Mutations at the interface between an antibody Fv and a dinoflagellate dehydratase

An arginine stands out near the amino terminus of the target, 4a-hydroxytetrahydrobiopterin dehydratase from Dinophyceae. Its long, positively charged side chain projects from a loop, within a site built from both loops and helices. All structures and binding outcomes described here were predicted by computation, and none came from an assay.

The target sequence was: MASSALRRLSGVEVSKAMGKLSPQWRLSSDSSECIHRTFQFRDFIGAFGFMSRVALVAEKADHHPNWSNVYSTVEVKLWTHDAGGLTDKDFSLASAMDKAAADTGLADGTS

The starting antibody Fv was: VH: QVQLVQSGAEVKKPGASVKVSCKASGYTFTDYALNWMRQAPGQGLEWMGWITPWLDIATYADKFQGRVTFTLDTSISTAYMELSRLRSDDTAVYYCARARNPFFTAPALDIWGQGTLVTVSS VL: DVVMTQSPLSLPVTLGQPASISCRSSQSLVNSKGISYLHWYLQKPGQSPQLLIYEASNRASGVPDRFSGSGSGTDFTLKISRVEAEDVGVYYCMQTKRLPLTFGQGTKLEIK

Structure prediction before any mutation:
Amino acid sequence: MASSALRRLSGVEVSKAMGKLSPQWRLSSDSSECIHRTFQFRDFIGAFGFMSRVALVAEKADHHPNWSNVYSTVEVKLWTHDAGGLTDKDFSLASAMDKAAADTGLADGTS
Amino acid sequence: QVQLVQSGAEVKKPGASVKVSCKASGYTFTDYALNWMRQAPGQGLEWMGWITPWLDIATYADKFQGRVTFTLDTSISTAYMELSRLRSDDTAVYYCARARNPFFTAPALDIWGQGTLVTVSS
Amino acid sequence: DVVMTQSPLSLPVTLGQPASISCRSSQSLVNSKGISYLHWYLQKPGQSPQLLIYEASNRASGVPDRFSGSGSGTDFTLKISRVEAEDVGVYYCMQTKRLPLTFGQGTKLEIK
């Protein structure tokens, strides 16, 4: 294992954690368990600023999103490869993303 | 000032339960994990588990699974640890401590409560 | 479980002299980026533990620079360059790489 302590979450724990996130997060039913969300920003600098803030958190957590950016849009998918599903790390990074978007004021009221 | 203030000492009989509180102040309670440890008299530290307020999910050391419950009251920035079916070897000082980084579960513990002595005797 | 072994368990030191405490883990604590999930705490008499060093070598806020940590993987050292009276207490290493989180047994530092 390359990251800090891991525990794969149960289905009940996943449901509980989903309820703590923005309602725009979705649980995938089509593949290995993952969560995903699309973030909309006013412009590119908003999207890139968001990604830059999140990158710092992700690097300290040693847990990185699968994501893409086109102009003002950032698409995000999270799962824990070594656990074969969802862990605290996935939901913790998602929580940090929701906070980063809200703190900037760039993601929220325009989407 | 960042701090964790725990409830006072307790004396319990074997078979009872105890609930220790840990009140946080000076930081955003819901962004940082809280860990629980205990220290028997004259002994070292033992990790009991953690709880993430942003997820309201607890992780317990296997030794305590089934006997310990971590809960939160986010409206008053307070965490609770309840240990049931107490035995004399549960006599210890119980500590809560904050994870150093927001939204991490396992970084170093930078702020510790003052400790709560729980004595289990017949 | 990851077993953390400290040595010595008792460390009498003369004021102003250096001190060194060893911590060894039964499994590697380093990740692919070279970060070791090993931390040091001091518990002064009658007090709760306080963080000294995080991730093997980083001093926590407010910790004097006479404290330093080194090591990676499985072998770690805490050094005090010049022991002061306020350094008395029990020193613990802790690993946060794997569940359950585990502490060393403690090293009691006393002034001779």

Binder residues are marked HC for the heavy chain or LC for the light chain and are numbered sequentially along each, without a standard antibody scheme. Each candidate was made from, and compared with, the best design up to that point, called the working design.

The first candidate changed HC phenylalanine 103 to isoleucine, in CDR-H3, and its predicted interface was better than that of the starting design. The phenylalanine had rested against target Ser95, Ala96 and Lys99, whereas isoleucine only grazed target Ser92. HC Ile57 gained packing against target Leu9, but other contacts disappeared, including a salt bridge from HC Asp31 to target Lys99. These changes did not readily explain the improvement. The mutation was carried forward.

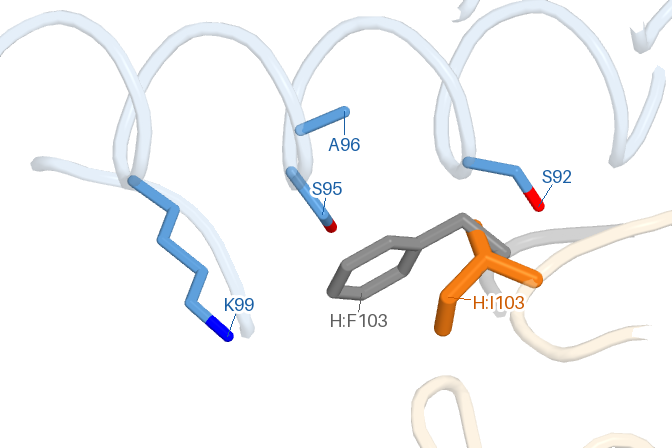
HC phenylalanine 103 (gray) to isoleucine (orange), with target Ser92, Ser95, Ala96 and Lys99 in blue. The close-ups each come from a single predicted structure, whose polar contacts are dashed; only those that persist from model to model count as bonds in the text.

Changing HC asparagine 101 to valine, in the same loop, made modelled binding neither tighter nor looser. Valine packed against target Lys60, which asparagine had scarcely reached, but the added nonpolar contact brought no evident benefit. The working design kept asparagine.

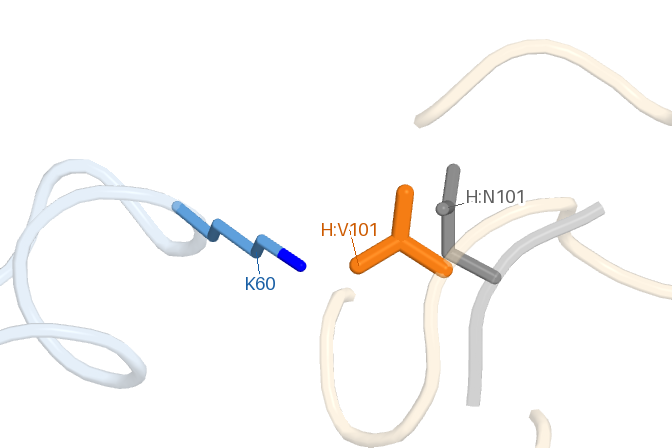
HC asparagine 101 to valine, with target Lys60.

Given the mutation of LC lysine 33 to histidine, in CDR-L1, the binder was expected to bind much as before. A salt bridge to target Glu59 and packing against target Asp62 gave way to a hydrogen bond with that aspartate. One polar interaction with this acidic patch may have compensated for another. Lysine was retained.

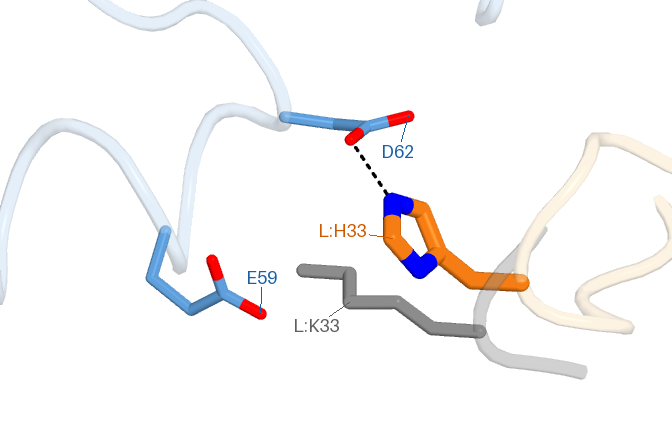
LC lysine 33 to histidine, with target Glu59 and Asp62.

With LC arginine 98 changed to histidine, in CDR-L3, predicted binding resembled that of the working design. Both residues only brushed target Ala5, suggesting a peripheral position. Neighbouring LC Leu99 gained contact with target Leu6, but the mutation was not kept.

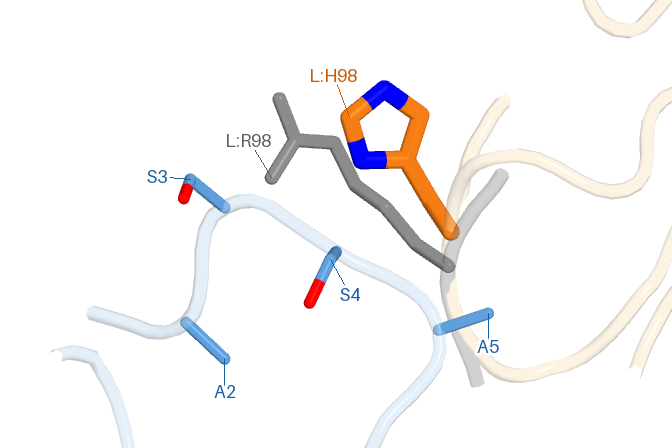
LC arginine 98 to histidine, with target Ala2, Ser3, Ser4 and Ala5.

Carrying both LC isoleucine 35 to lysine, in CDR-L1, and LC lysine 97 to phenylalanine, in CDR-L3, the next candidate was predicted to be a stronger binder. The isoleucine had made no lasting contact, while the new lysine lay just within reach of target Lys60 and Asp62. Phenylalanine preserved the backbone hydrogen bond to target Ala5 and added packing against target Ser4, and LC Lys33 gained a hydrogen bond to target His64. Either the positive charge near the acidic patch or the new packing could have helped. Both mutations entered the working design.

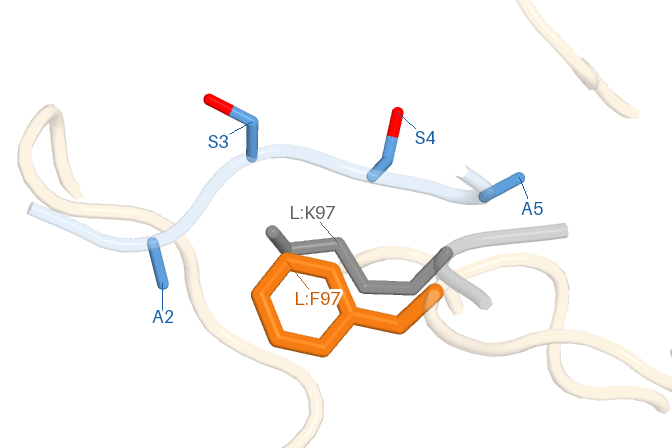
LC lysine 97 to phenylalanine, with target Ala2, Ser3, Ser4 and Ala5.

For HC phenylalanine 104 to tryptophan, in CDR-H3, the computed interface was about as favorable as before. Phenylalanine had lain against target Ala61, Ser92 and Leu93, and tryptophan kept only the alanine contact. The larger ring apparently offered no advantage and was not adopted.

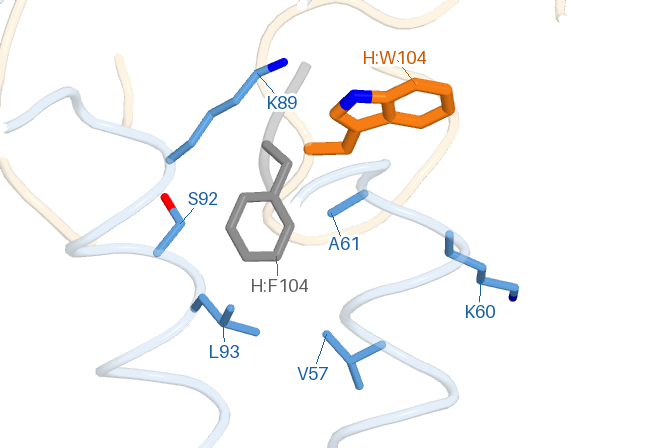
HC phenylalanine 104 to tryptophan, with target residues including Ala61, Ser92 and Leu93.

Changing HC threonine 52 to valine, in CDR-H2, tightened predicted binding. Threonine had made only glancing contact with target Asp88, and valine touched both that residue and target Ser92 just as lightly. Replacing a hydroxyl with a methyl group at nearly constant size may have improved packing within the loop, although the target contacts offered little explanation. Valine was carried forward.

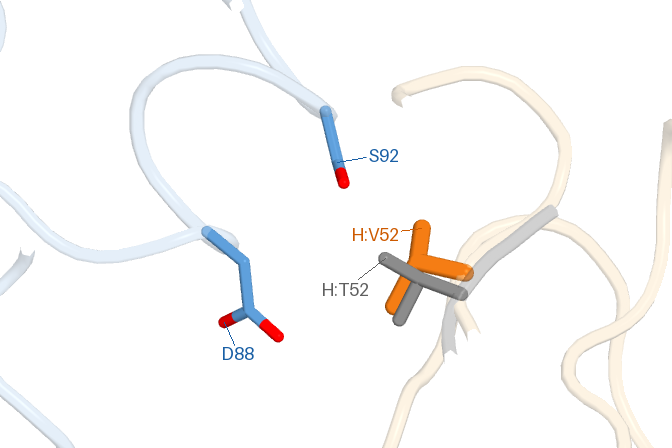
HC threonine 52 to valine, with target Asp88 and Ser92.

Given HC alanine 58 to valine, in CDR-H2, together with LC lysine 35 to serine, the binder was expected to bind less well. The backbone hydrogen bond from HC position 58 to target Arg7 survived. LC Lys35, however, had by now formed a salt bridge with target Asp62, and the short, neutral serine made no stable contact. HC Ile57 also lost its packing against target Glu13, while LC Lys33 gained a hydrogen bond to the backbone of target Glu59. Either the lost charge or the added bulk could have been responsible, and neither mutation was kept.

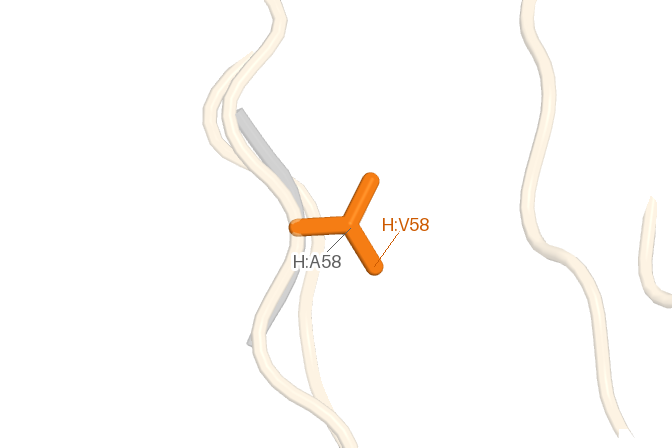
HC alanine 58 to valine, with no target residue near enough to be drawn.

With HC isoleucine 57 changed to valine, in CDR-H2, and LC leucine 99 to isoleucine, in CDR-L3, modelled binding trailed that of the working design. HC Ile57 had packed against target Leu9 and Glu13, but the shorter valine merely skimmed them and target Arg7. LC Ile99 kept contact with target Ala5 and added target Leu6. Reduced heavy-chain packing was a plausible cause, though the mutations were not tested separately. Both were discarded.

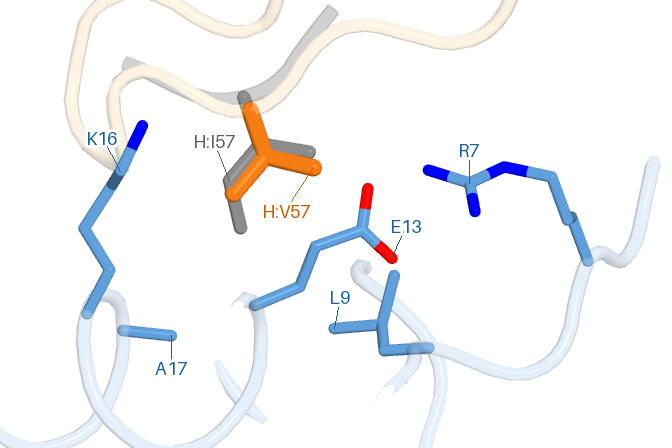
HC isoleucine 57 to valine, with target Arg7, Leu9, Glu13, Lys16 and Ala17.

Carrying HC leucine 55 to asparagine, in CDR-H2, the Fv was predicted to be a far weaker binder. Leucine had nestled against target Lys20, Asp88 and Phe91, whereas asparagine packed only against target Ala17. The salt bridge from LC Lys35 to target Asp62 was also lost. A polar amide was probably a poor partner for an aromatic ring and the hydrocarbon portion of a lysine. Leucine stayed.

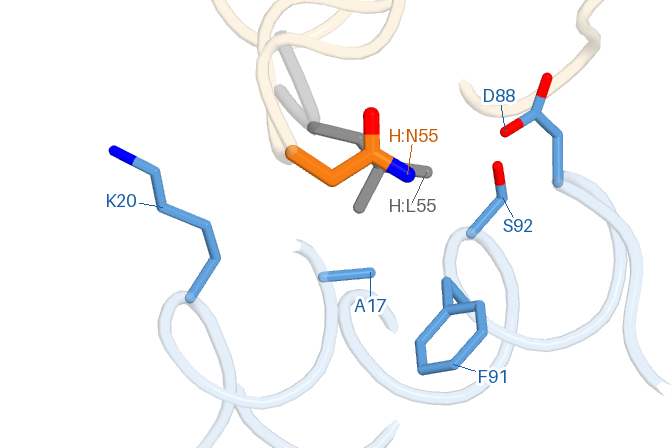
HC leucine 55 to asparagine, with target Ala17, Lys20, Asp88, Phe91 and Ser92.

For HC valine 52 to tyrosine, the predicted interface was worse. Tyrosine kept only the faint contact with target Ser92, while nearby HC Trp54 gave up its hydrogen bond and packing with that serine and engaged target Lys20 and Phe91 instead. The bulky ring may have displaced the tryptophan. Valine was retained, and its advantage over both threonine and tyrosine suggested a preference for a small nonpolar residue.

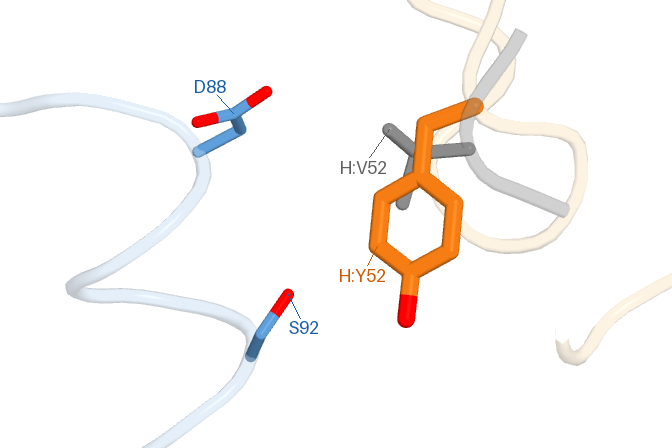
HC valine 52 to tyrosine, with target Asp88 and Ser92.

Changing LC phenylalanine 97 to glycine left computed binding about the same. Packing from this position against target Ser4 vanished, as did the LC Lys35 salt bridge, but the backbone hydrogen bond to target Ala5 persisted. New contacts may have compensated: LC Val30 and LC Tyr37 engaged target Ala2, and HC Leu55 reached target Ala17. The ring thus appeared dispensable, although the working design kept it.

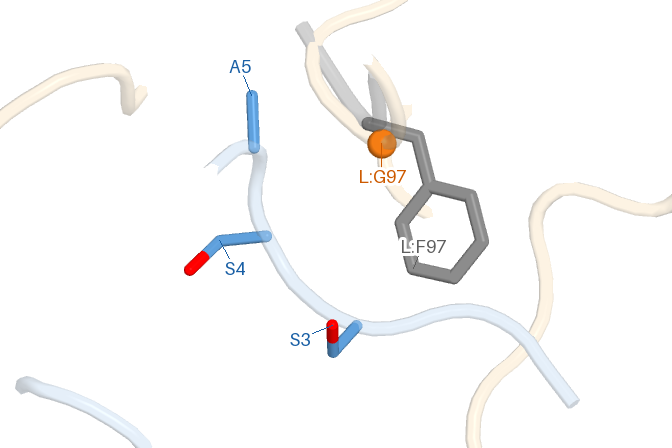
LC phenylalanine 97 to glycine, with target Ser3, Ser4 and Ala5.

Given LC tyrosine 37 to threonine, in CDR-L1, the binder was expected to bind more weakly. Tyrosine had packed against target Ser4 and hydrogen-bonded to target Asp62, and threonine, presumably too short, did neither. LC Lys33 gained packing against that aspartate but lost its salt bridge to target Glu59. The LC Lys35 salt bridge and the packing of LC Phe97 against target Ser4 also disappeared, suggesting that the tyrosine supported its neighbours. It was retained.

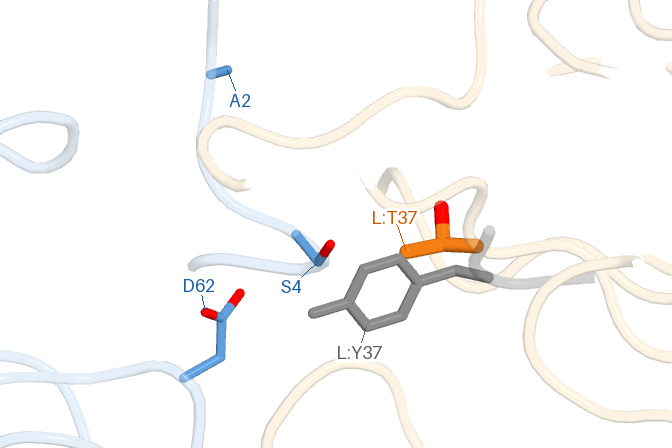
LC tyrosine 37 to threonine, with target Ala2, Ser4 and Asp62.

With HC threonine 59 changed to glutamate, in CDR-H2, predicted binding fell far behind that of the working design. Both residues packed against target Arg7, with a salt bridge replacing the threonine's hydrogen bond. The contacts did not explain so large a loss, though removing water from a charged group can cost more than an ion pair repays. The mutation was dropped.

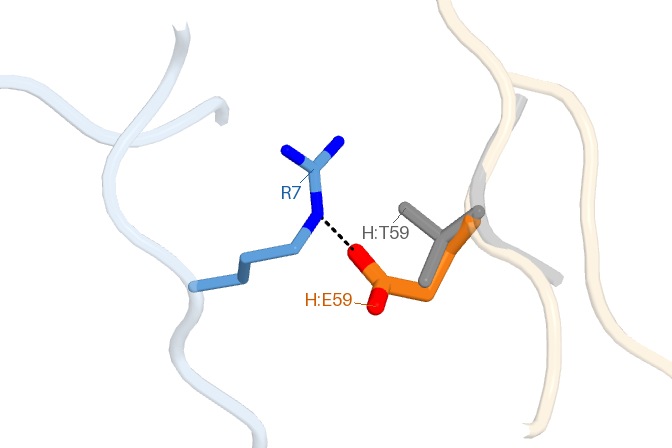
HC threonine 59 to glutamate, with target Arg7.

Carrying HC isoleucine 57 to threonine and, in CDR-L1, LC serine 32 to leucine, the Fv was modelled as a much weaker binder. Threonine retained contact with target Glu13 but lost target Leu9, while leucine lay against target Met1 as serine had. This again pointed to hydrophobic packing at HC position 57, although a second mutation again prevented firm attribution. Neither was kept.

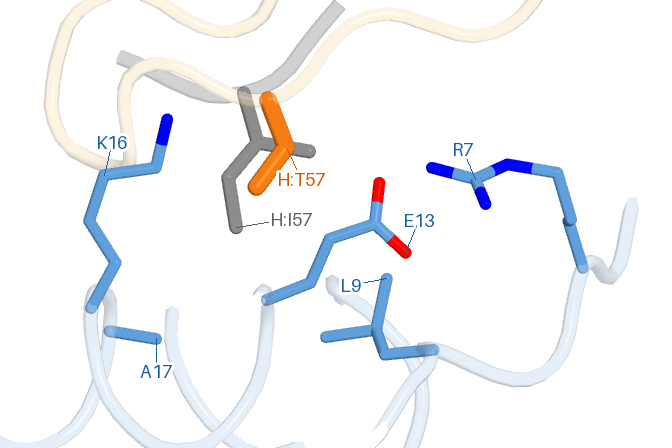
HC isoleucine 57 to threonine, with target Arg7, Leu9, Glu13, Lys16 and Ala17.

For LC threonine 96 to leucine, in CDR-L3, the computed interface was far worse. Both residues made only marginal contact with target Ser4 and Ala5. Despite some new packing elsewhere, target Asp62 lost both its salt bridge with LC Lys35 and its hydrogen bond with LC Tyr37. The larger side chain may have disturbed the arrangement of the light-chain loops, and it was not adopted.

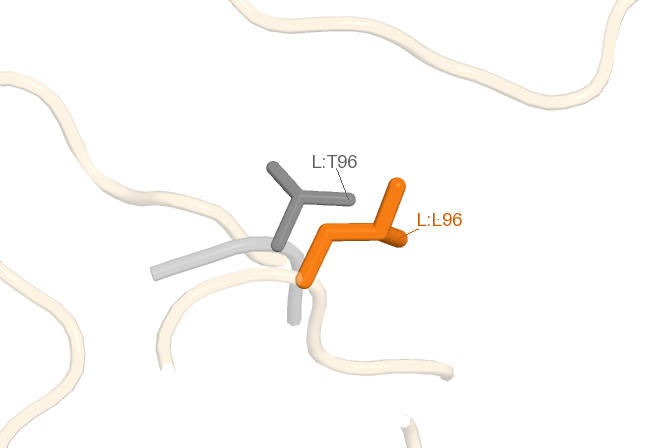
LC threonine 96 to leucine, with no target residue near enough to be drawn.

The best design overall combined HC phenylalanine 103 to isoleucine, HC threonine 52 to valine, LC isoleucine 35 to lysine and LC lysine 97 to phenylalanine. It was predicted to bind far better than the starting Fv, and its interface was modelled with confidence.

Its sequence was: VH: QVQLVQSGAEVKKPGASVKVSCKASGYTFTDYALNWMRQAPGQGLEWMGWIVPWLDIATYADKFQGRVTFTLDTSISTAYMELSRLRSDDTAVYYCARARNPIFTAPALDIWGQGTLVTVSS VL: DVVMTQSPLSLPVTLGQPASISCRSSQSLVNSKGKSYLHWYLQKPGQSPQLLIYEASNRASGVPDRFSGSGSGTDFTLKISRVEAEDVGVYYCMQTFRLPLTFGQGTKLEIK

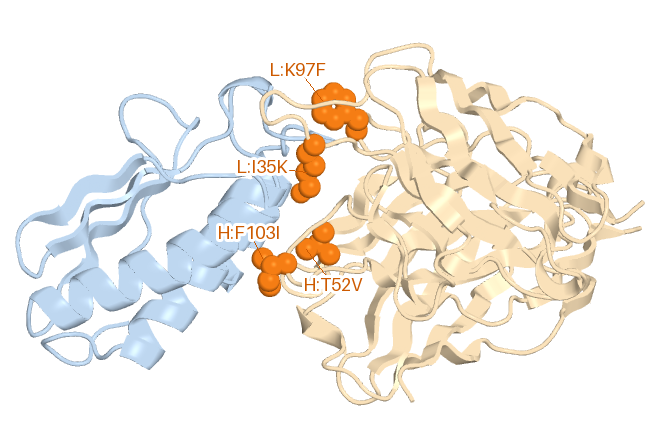
The final complex, with the target in pale blue, the binder in pale orange and the side chains that differ from the start as orange spheres.

In CDR-H2, the predictions favored hydrophobic side chains of closely matched size: HC Leu55 against target Lys20, Asp88 and Phe91, probably HC Ile57 against target Leu9, and a compact HC Val52 that left HC Trp54 on target Ser92. Target Arg7 was better served by neutral HC Thr59 than by glutamate. HC Asp56 paired with target Lys16, but was never varied. In CDR-H3, isoleucine was preferred to phenylalanine at HC position 103, and either phenylalanine or tryptophan served at HC position 104.

On the light chain, the predictions favored the reach of LC Tyr37 between target Ser4 and Asp62, with basic or hydrogen-bonding residues nearby facing the acidic patch, although neither lysine's salt bridge appeared indispensable. LC position 97 held target Ala5 through its backbone with every side chain tried. The changes to avoid, on these predictions, were a polar residue at HC position 55, a negative charge at HC position 59, added bulk at HC position 52 or LC position 96, and a shorter side chain at LC position 37 or, less certainly, HC position 57.